# A nanobody against a HicB family antitoxin

The surface covered by this nanobody had two main parts: a set of strands bearing exposed methionine, leucine and threonine side chains, and a neighbouring helix with both hydrophobic and polar residues. Loops and acidic side chains lined the edges. The target was a type II toxin-antitoxin system HicB family antitoxin from a Chloroflexota bacterium, possibly a single domain of it.

Target sequence: MQRYSVLLTSDDGMYMVTVPVLPGITTLGATVEEALANAREAISLHVQCLAEDGEEIPLEDEPPQLVTVTVELPAARTQSA

Starting nanobody: QVQLQESGGGLVQAGGSLRLSCVASGRTLTFYAVVWFRQAPGKERKFVAAIMRDKTFYAESVKGRFTISRDNAKNTVHLQMNSLKPEDTAVYYCHSNALRRGRDYWGKGTQVTVSS

Structure prediction before any mutation:
């Protein structure tokens, strides 16, 4: 069993998943649950291909931390992503 | 060795159509997903459409107007863009992950310009 952290973002009605220690993997889904299921499948297939090719499998030593910082914005209007 | 090449962009009047192609060359790699993104000047790259194995996904802003498809015989993914609007003006990029070697691949982009 190996854990991989994933970054979930939304873009125009879809959830996108990227994997910090496996930057070549991008998956998506219409719901969070679908996107995560697709990510698990893609990660598993990718790792299997690396093993078959005799390549080193990247592991995640420590999970990344997600933190926030506060900044003031200029007078210009802001737009939600 | 591995390259993605977009083609099919151009200048078109609003309401018109374009068909983009993304061709992968130089290998027998298996892709999990092929994703089209677009980027207007000064803006972030935005999702447009994706084909993941046998499923297709579309951004809400293009649903019903754009169709993504794959031609396995030619190792090509197409994006058919109908009912184009000036808001669709952007550079369109295809992106893919090869399951082998853990690499992501991006094309150089193809410009689509929709005049009103």
């Amino acid at each position: 069993m190996q854990r991989y952290s994933v970054l979930l973002t939304s873009d125009d009605g879809m959830y996108m998943v990227t994997v910090p220690v496996l930057p070549g993997i991008t998956t998506l889904g219409a719901t969070v649950e679908e996107a995560l299921a697709n990510a698990r499948e893609a990660i598993s297939l990718h790792v299997q291909c690396l093993a078959e090719d005799g390549e080193e499998i990247p592991l995640e030593d420590e999970p990344p931390q997600l933190v926030t910082v506060t900044v003031e914005l200029p007078a210009a209007r802001t737009q939600s992503a | 060795q591995v390259q993605l090449q977009e083609s099919g962009g151009g200048l078109v009047q609003a309401g018109g159509s374009l068909r983009l192609s993304c061709v992968a060359s130089g290998r027998t790699l298996t892709f999990y997903a092929v994703v089209w993104f677009r980027q207007a000047p000064g803006k972030e790259r935005k999702f447009v459409a994706a084909i993941m194995r046998d499923k297709t996904f579309y951004a809400e802003s293009v649903k019903g107007r754009f169709t993504i498809s794959r031609d396995n015989a030619k190792n090509t993914v197409h994006l058919q863009m109908n009912s184009l609007k000036p808001e669709d003006t952007a550079v369109y990029y295809c992106h893919s992950n090869a399951l082998r070697r853990g690499r992501d691949y991006w094309g150089k982009g193809t410009q689509v310009t929709v005049s009103s």

Residues are numbered sequentially along each chain, not by an antibody scheme. Nothing was measured: the structures were predicted, and every effect on binding was judged by computer from the modelled interface. Each mutant was built on and compared with the reference, the best design up to that point.

## 1. R53I/R101L

R53I/R101L was predicted to bind worse than the starting design. The binder's Arg53 in CDR2 had formed a salt bridge with the target's Glu41, and Arg101 in CDR3 with its Glu55. Hydrocarbon side chains cannot pair with these acids, but the mutant could not be placed reliably, and neither mutation could be blamed individually.

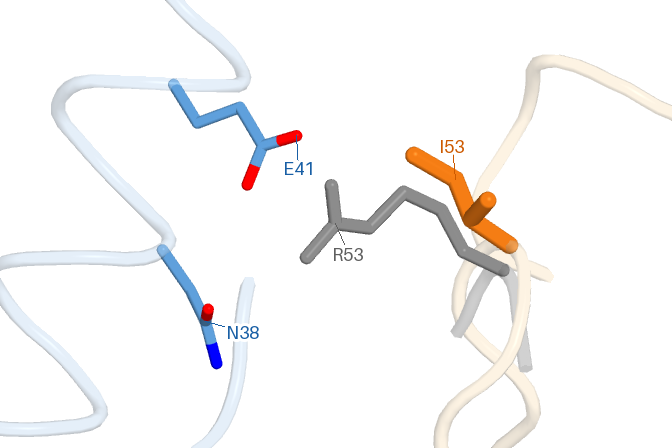
R53I beside target Asn38 and Glu41, with the old side chain gray, the new one orange and the target's residues blue. In every panel, a dashed line is a polar contact in that particular model; the text goes by what most predictions agree on, which may be fewer bonds.

## 2. L99N/R100F

Predicted affinity decreased with L99N/R100F in CDR3. The binder's Leu99 had rested on Leu45 of the target helix, while Arg100 lay against the target's Cys49 and paired with its Glu52 and Asp53. No dependable model emerged. A polar asparagine facing leucine may have been costly, as may the lost charge.

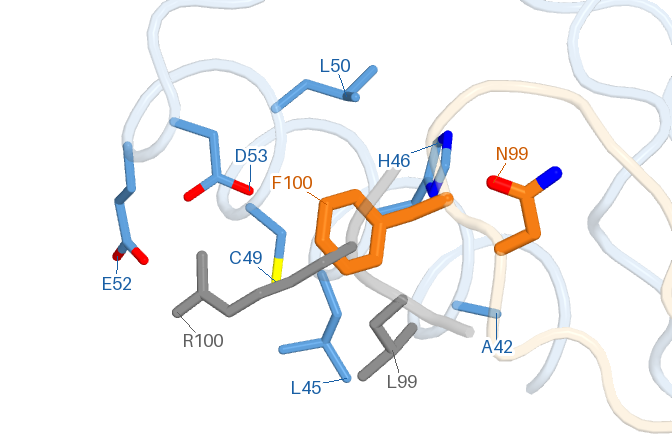
L99N/R100F laid onto the earlier pose, near target Leu45, His46, Cys49, Glu52 and Asp53.

## 3. F57W/H95N/L99S/R100Y

F57W/H95N/L99S/R100Y was predicted to impair binding. In CDR2, Phe57 had covered the target's Met14, Leu28, Gly29 and Glu34, whereas His95 in CDR3 only grazed target Thr26. The mutant enlarged the CDR2 ring while removing the CDR3 leucine and arginine that met the helix. Its position on the target was uncertain, leaving the cause open.

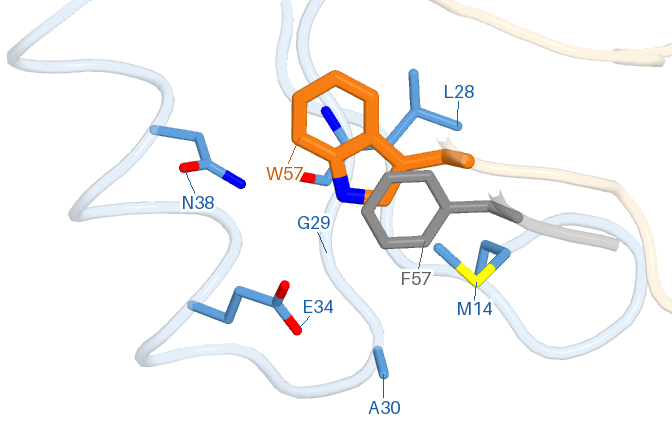
F57W among target Met14, Leu28, Gly29, Glu34 and Asn38.

## 4. M52Y/F57W/R100T/R103Y

The modelled interface deteriorated sharply with M52Y/F57W/R100T/R103Y. The binder's Met52 had fitted against target Thr27, Leu28 and Asn38, sharing Leu28 with its own Phe57. Enlarging both may have crowded that spot, though no trustworthy structure showed it. CDR3 also gave up the charge of Arg100 and of Arg103, which had only brushed target Gly24.

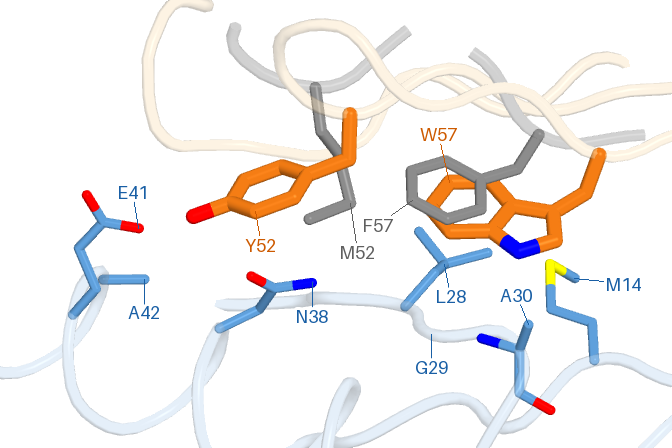
M52Y and F57W near target Met14, Leu28, Asn38 and Glu41.

## 5. A33L/F57Y

A33L/F57Y was predicted to bind better and became the reference. In CDR1, Ala33 had scarcely reached target Thr26, but the longer leucine lay against Thr27 and Leu28 on that strand. The binder's Tyr57 kept its ring on target Met14, Leu28 and Glu34 and added hydrogen bonds to Glu34 and Asn38.

Tyrosine suits such a border between greasy strands and a polar helix face, although either mutation could have supplied the gain. Nearby, the binder's Tyr32 and Met52 let go of target Thr27.

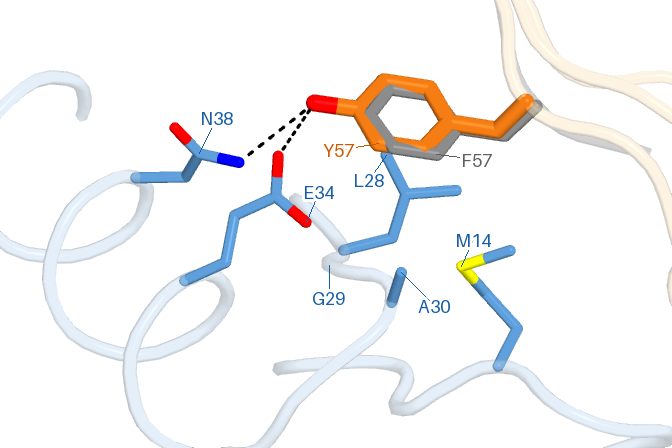
F57Y with target Met14, Leu28, Glu34 and Asn38.

## 6. Y57W

With Y57W alone, predicted affinity decreased. Tryptophan covered the same target residues and still hydrogen-bonded to Glu34, but the bond to Asn38 disappeared. This suggested that the placement of the tyrosine hydroxyl mattered more than extra ring area.

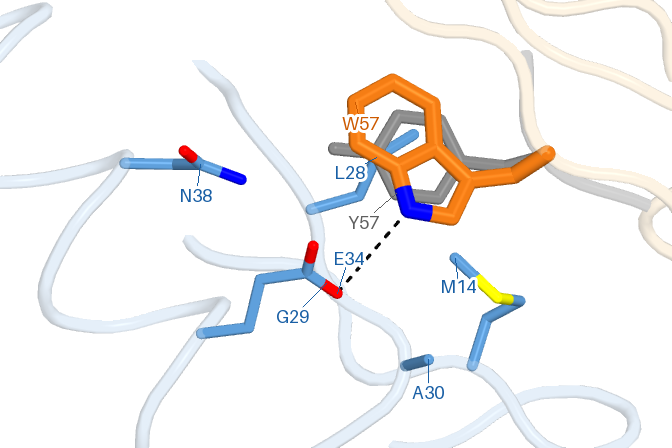
Y57W with target Met14, Leu28, Glu34 and Asn38.

## 7. L33Y/Y57L

L33Y/Y57L was predicted to bind far worse, and yielded no credible complex. Leucine at binder position 57 could not hydrogen-bond to target Glu34 or Asn38, and a tyrosine at 33 may have been too bulky for the space over target Thr27 and Leu28.

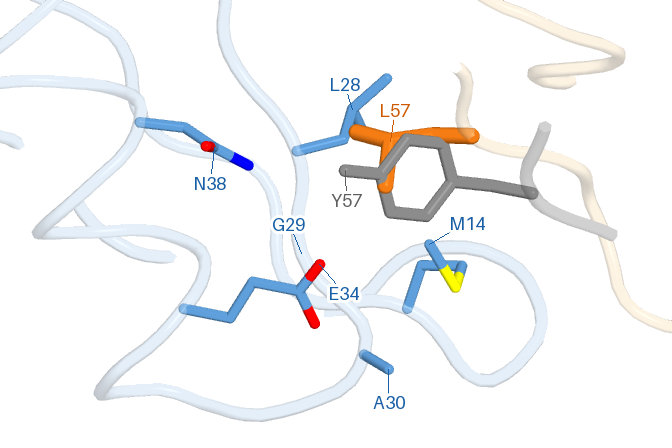
Y57L beside target Met14, Leu28, Glu34 and Asn38.

## 8. L33F/Y57T

Predicted affinity fell steeply with L33F/Y57T, again without a reliable structure. Threonine has a hydroxyl but is probably too short to span from target Met14 to Asn38 as the binder's Tyr57 did. Like the previous mutant, this one added a ring at 33 while removing one at 57, so the effects could not be separated.

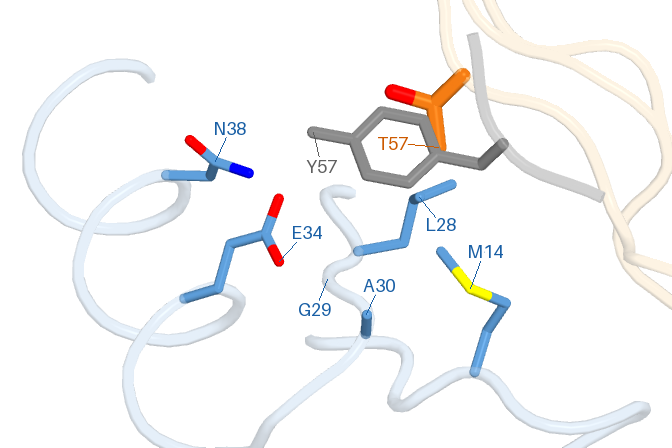
Y57T beside target Met14, Leu28, Glu34 and Asn38.

## 9. L99Y

The modelled interface improved with L99Y, which was carried forward. The binder's Leu99 had touched target Ala42 and Leu45, with a backbone hydrogen bond to His46. Tyrosine preserved all this and reached across to the target's Ile25 and Thr26, hydrogen-bonding to the Thr26 backbone and to Thr27. The gain belonged to this single mutation, probably because the ring covered the helix while its hydroxyl engaged the adjacent strand.

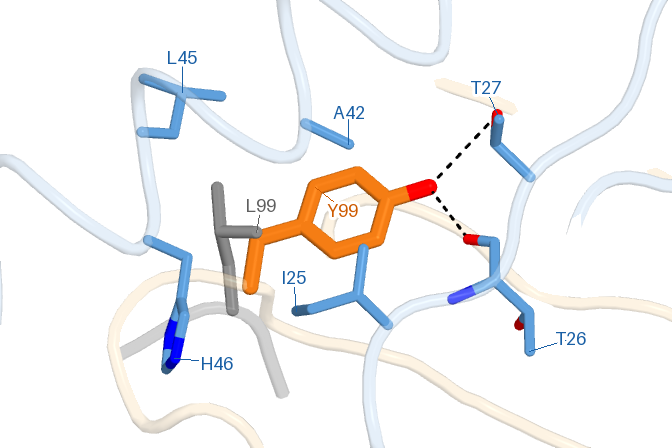
L99Y among target Ile25, Thr26, Thr27, Ala42, Leu45 and His46.

## 10. Y32R/L33V/K55Y/R101V

Y32R/L33V/K55Y/R101V was predicted to impair binding severely. The binder's Tyr32 had lain on target Leu45 and hydrogen-bonded to Glu41, and Leu33 had touched target Leu28. Its Lys55 and Arg101 had formed salt bridges with target Glu34 and Asp53, respectively. With CDR1 packing and charge pairs altered together, and no convincing model, no single cause stood out.

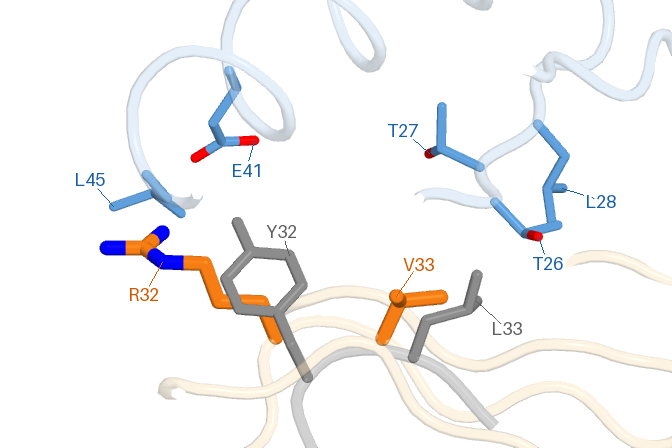
Y32R and L33V near target Thr27, Leu28, Glu41 and Leu45.

## 11. N97V/G102A

Predicted affinity decreased for N97V/G102A in CDR3. Asn97 had hydrogen-bonded to the backbone of target Gly24, whereas valine merely skimmed target Thr26. Ala102 leaned on target His46 in place of the glycine's backbone hydrogen bond. The binder's Tyr99 also lost its hold on target Ile25, Thr26 and Ala42, so a shift of the loop may explain the result.

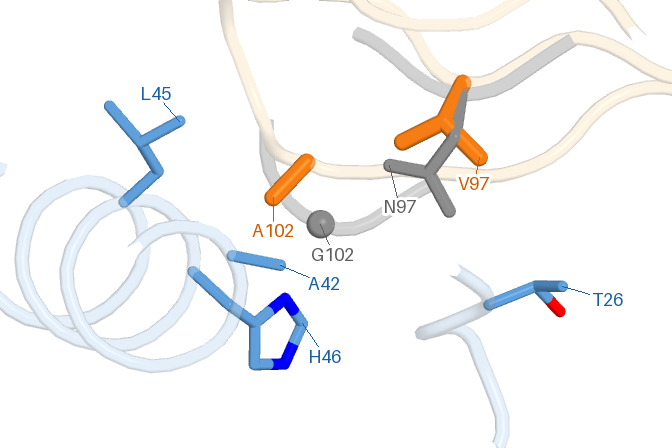
N97V and G102A near target Thr26, Ala42, Leu45 and His46, with the old binder laid onto the new pose.

## 12. L29S/N97V/R101S/R103K

L29S/N97V/R101S/R103K was predicted to improve binding and became the reference. This time the binder's Val97 settled on target Ile25, a good hydrophobic match. Ser101 surrendered the salt bridge to target Asp53, while the binder's Arg100 gained one to Glu52 and a backbone hydrogen bond to His46. Position 29 in CDR1 stayed clear of the target, and Lys103 remained marginal. No mutation could be credited alone, but valine at 97 was evidently acceptable in this setting.

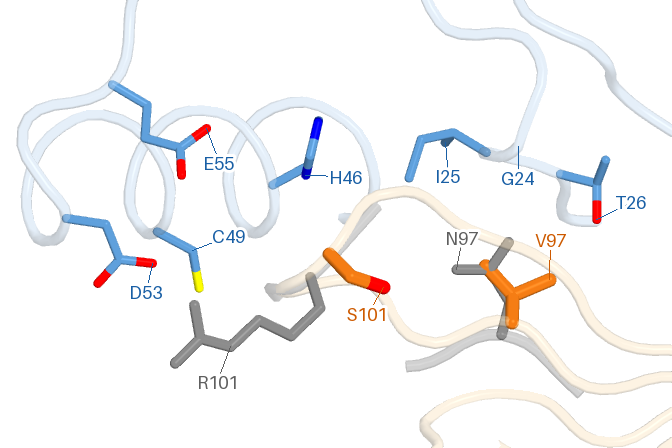
N97V and R101S near target Gly24, Ile25, His46 and Asp53.

## 13. M52L/Y58H/A98D/G102A

Predicted affinity increased with M52L/Y58H/A98D/G102A, making it the reference. The binder's Ala102 traded the glycine's backbone hydrogen bond for packing against target Ile25 and His46, while Val97 left Ile25. Leu52 touched target Asn38 as methionine had, His58 stayed at the fringe of target Met14, and Asp98 made no lasting contact.

The binder's Arg100 moved onto target Leu45 and lost its salt bridges, and Tyr99 regained a hydrogen bond to target Thr27. A better-seated CDR3 was a plausible explanation, though not attributable to one mutation.

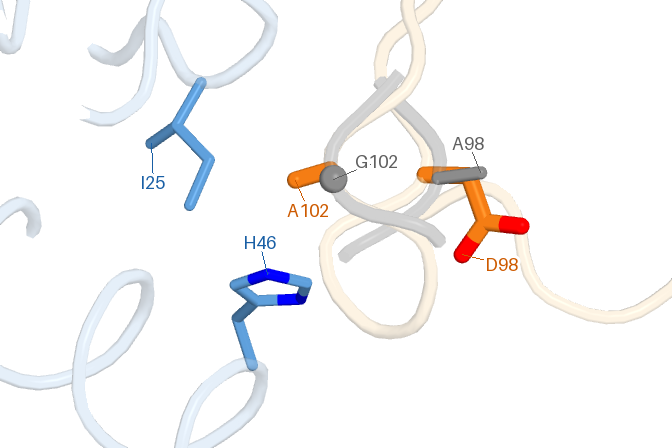
G102A and A98D, shown with target Ile25 and His46.

## 14. S101T

S101T left predicted affinity essentially unchanged, and the reference was kept. Both serine and threonine only brushed target His46, so the added methyl group apparently had little to pack against.

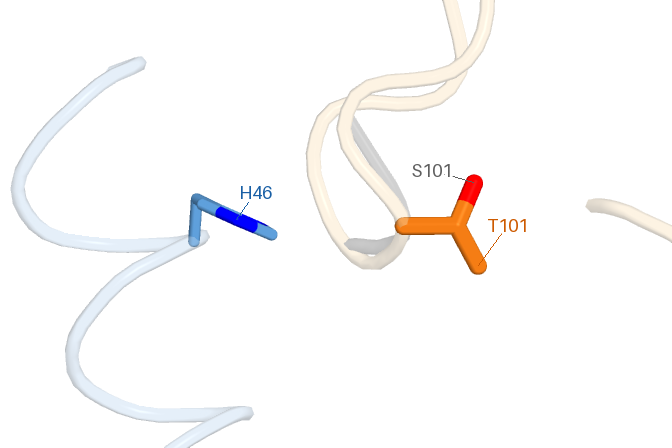
S101T beside target His46.

## 15. Y99Q/S101H/A102T/D104Q

The modelled interface deteriorated with Y99Q/S101H/A102T/D104Q. The binder's Gln99 hardly reached target Leu45, abandoning the tyrosine's link between helix and strand, and Thr102 lost the alanine's packing. His101 moved onto target Ala42, Leu45 and His46, and Gln104 hydrogen-bonded to the target's Pro23 and Gly24 backbone and to Thr26. These new contacts apparently could not offset the losses, which included the bond from binder Tyr57 to target Asn38.

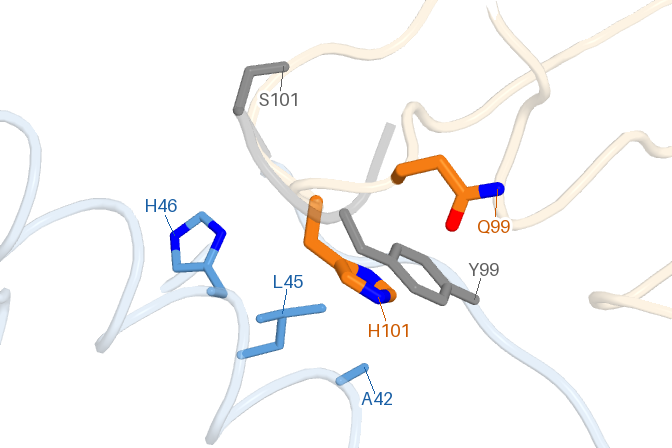
Y99Q and S101H near target Ala42, Leu45 and His46, with the old binder laid onto the new pose.

## 16. R100V

R100V was predicted to bind about as well as the reference and was not adopted. Valine lost contact with target Leu45 but retained the packing on Cys49 and the backbone hydrogen bond to His46. By this stage, binder position 100 did not seem to need a positive charge.

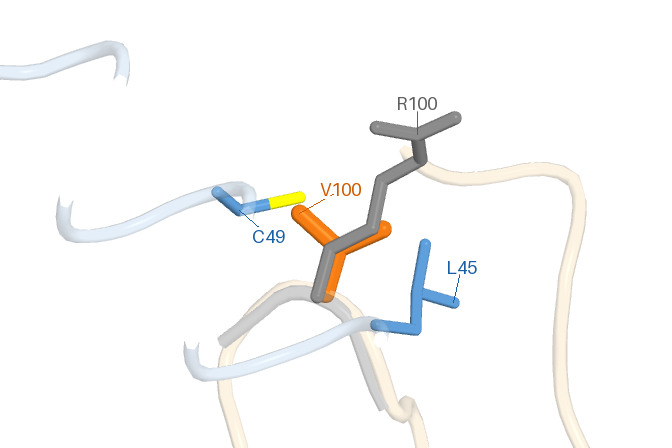
R100V with target Leu45 and Cys49.

## 17. R53S

R53S made no appreciable difference to predicted binding, so the reference stood. The binder's salt bridge to target Glu41 vanished, and serine formed nothing in its place. Exposed charge pairs often contribute little because water competes for both partners, which may have been the case here.

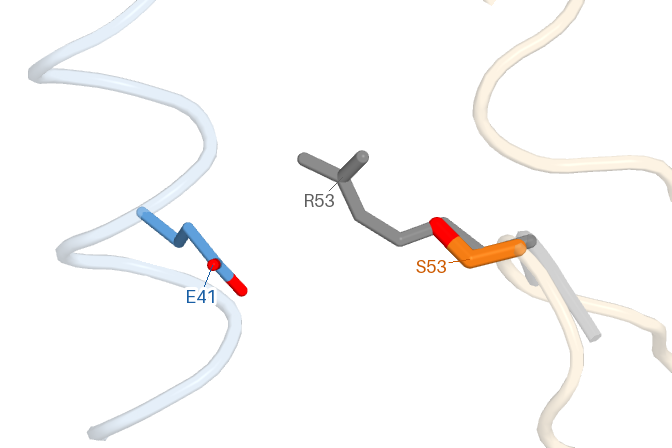
R53S beside target Glu41.

## 18. Y32W/L52G/R53F/A102R

Y32W/L52G/R53F/A102R was predicted to bind much worse. The binder's Trp32, Gly52 and Phe53 all lacked steady contacts, where their predecessors had met target Leu45, Asn38 and Glu41, respectively. Arg102 left target Ile25 and stretched along His46, Cys49 and Leu50 to pair with Asp53 and Glu55. Meanwhile the binder's Tyr99 lost hydrogen bonds to target Thr27 and His46. Salt bridges at the rim seemed a poor exchange for central contacts.

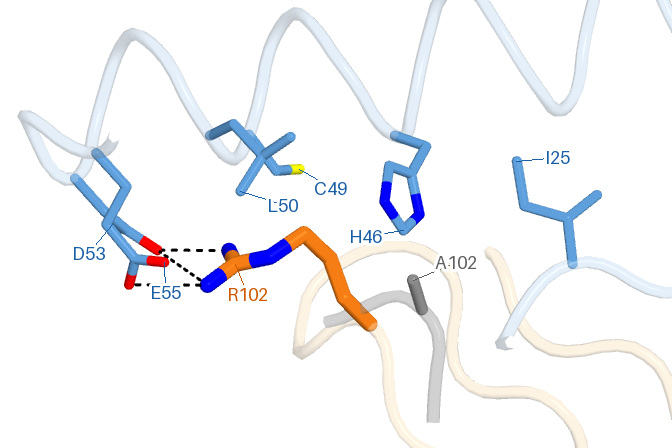
A102R among target Ile25, His46, Cys49, Leu50, Asp53 and Glu55.

## 19. Y32W/H95R/Y99L/R100S

Predicted affinity decreased with Y32W/H95R/Y99L/R100S. Here the binder's Trp32 spread over target Thr27, Asn38, Glu41, Ala42 and Leu45 and hydrogen-bonded to Thr26 and Thr27. Leu99 still packed on the helix but lacked the tyrosine's hydrogen bonds to that strand. Ser100 kept only target Cys49, and Arg95 remained peripheral. Given mutant 9, losing Tyr99 was a likely contributor, despite the tryptophan's many contacts.

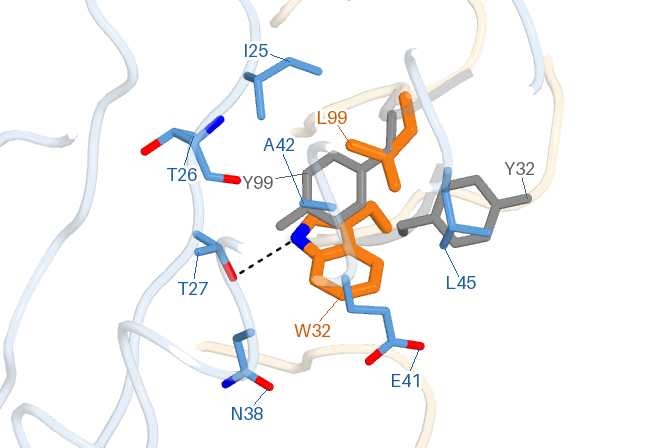
Y99L and Y32W among target Thr26, Thr27, Asn38, Glu41, Ala42 and Leu45.

## What the target wants from a binder

The best design was mutant 13, which also carried the mutations of mutants 5, 9 and 12. It was predicted to bind far better than the starting nanobody, with a confidently modelled interface.

Final sequence: QVQLQESGGGLVQAGGSLRLSCVASGRTSTFYLVVWFRQAPGKERKFVAAILRDKTYHAESVKGRFTISRDNAKNTVHLQMNSLKPEDTAVYYCHSVDYRSAKDYWGKGTQVTVSS

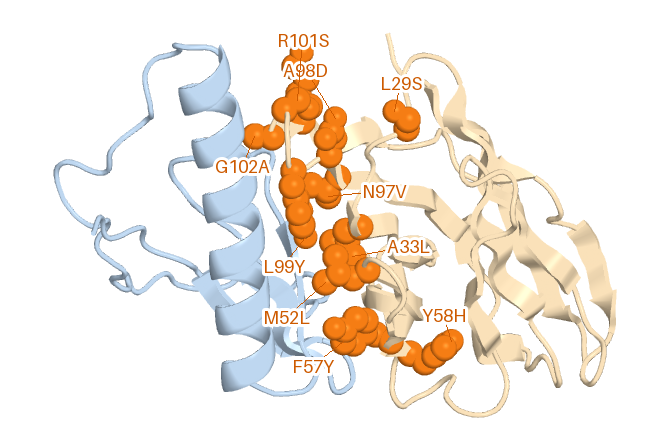
The final complex, with the target pale blue, the binder pale orange and the side chains that differ from the start as orange spheres.

The predictions favored tyrosines that combined packing with well-placed hydrogen bonds. The binder's Tyr57 covered target Met14 and Leu28 while bonding to Glu34 and Asn38, and its Tyr99 covered target Ala42 and Leu45 while bonding to Thr26 and Thr27. Both had support from single mutations.

Around them, the favored design used modest hydrophobic side chains, though these were never tested alone: Leu33 on target Thr27 and Leu28, Leu52 on Asn38, and Ala102 on Ile25 and His46. The binder's Tyr32 rested on target Leu45. Its framework also contributed, with Phe37 and Phe47 on target Met16 and Glu60 and Ser61 bonding to target Asp12, but these positions were never varied.

Charge seemed to matter less, since Arg53 and Arg100 could each be replaced with little predicted effect, and the improved designs eventually shed Arg101. The predictions argued against tryptophan at 57 and, less cleanly, against removing the ring at 57 or 99, adding one at 33, or sacrificing central packing for salt bridges at the target's acidic edge.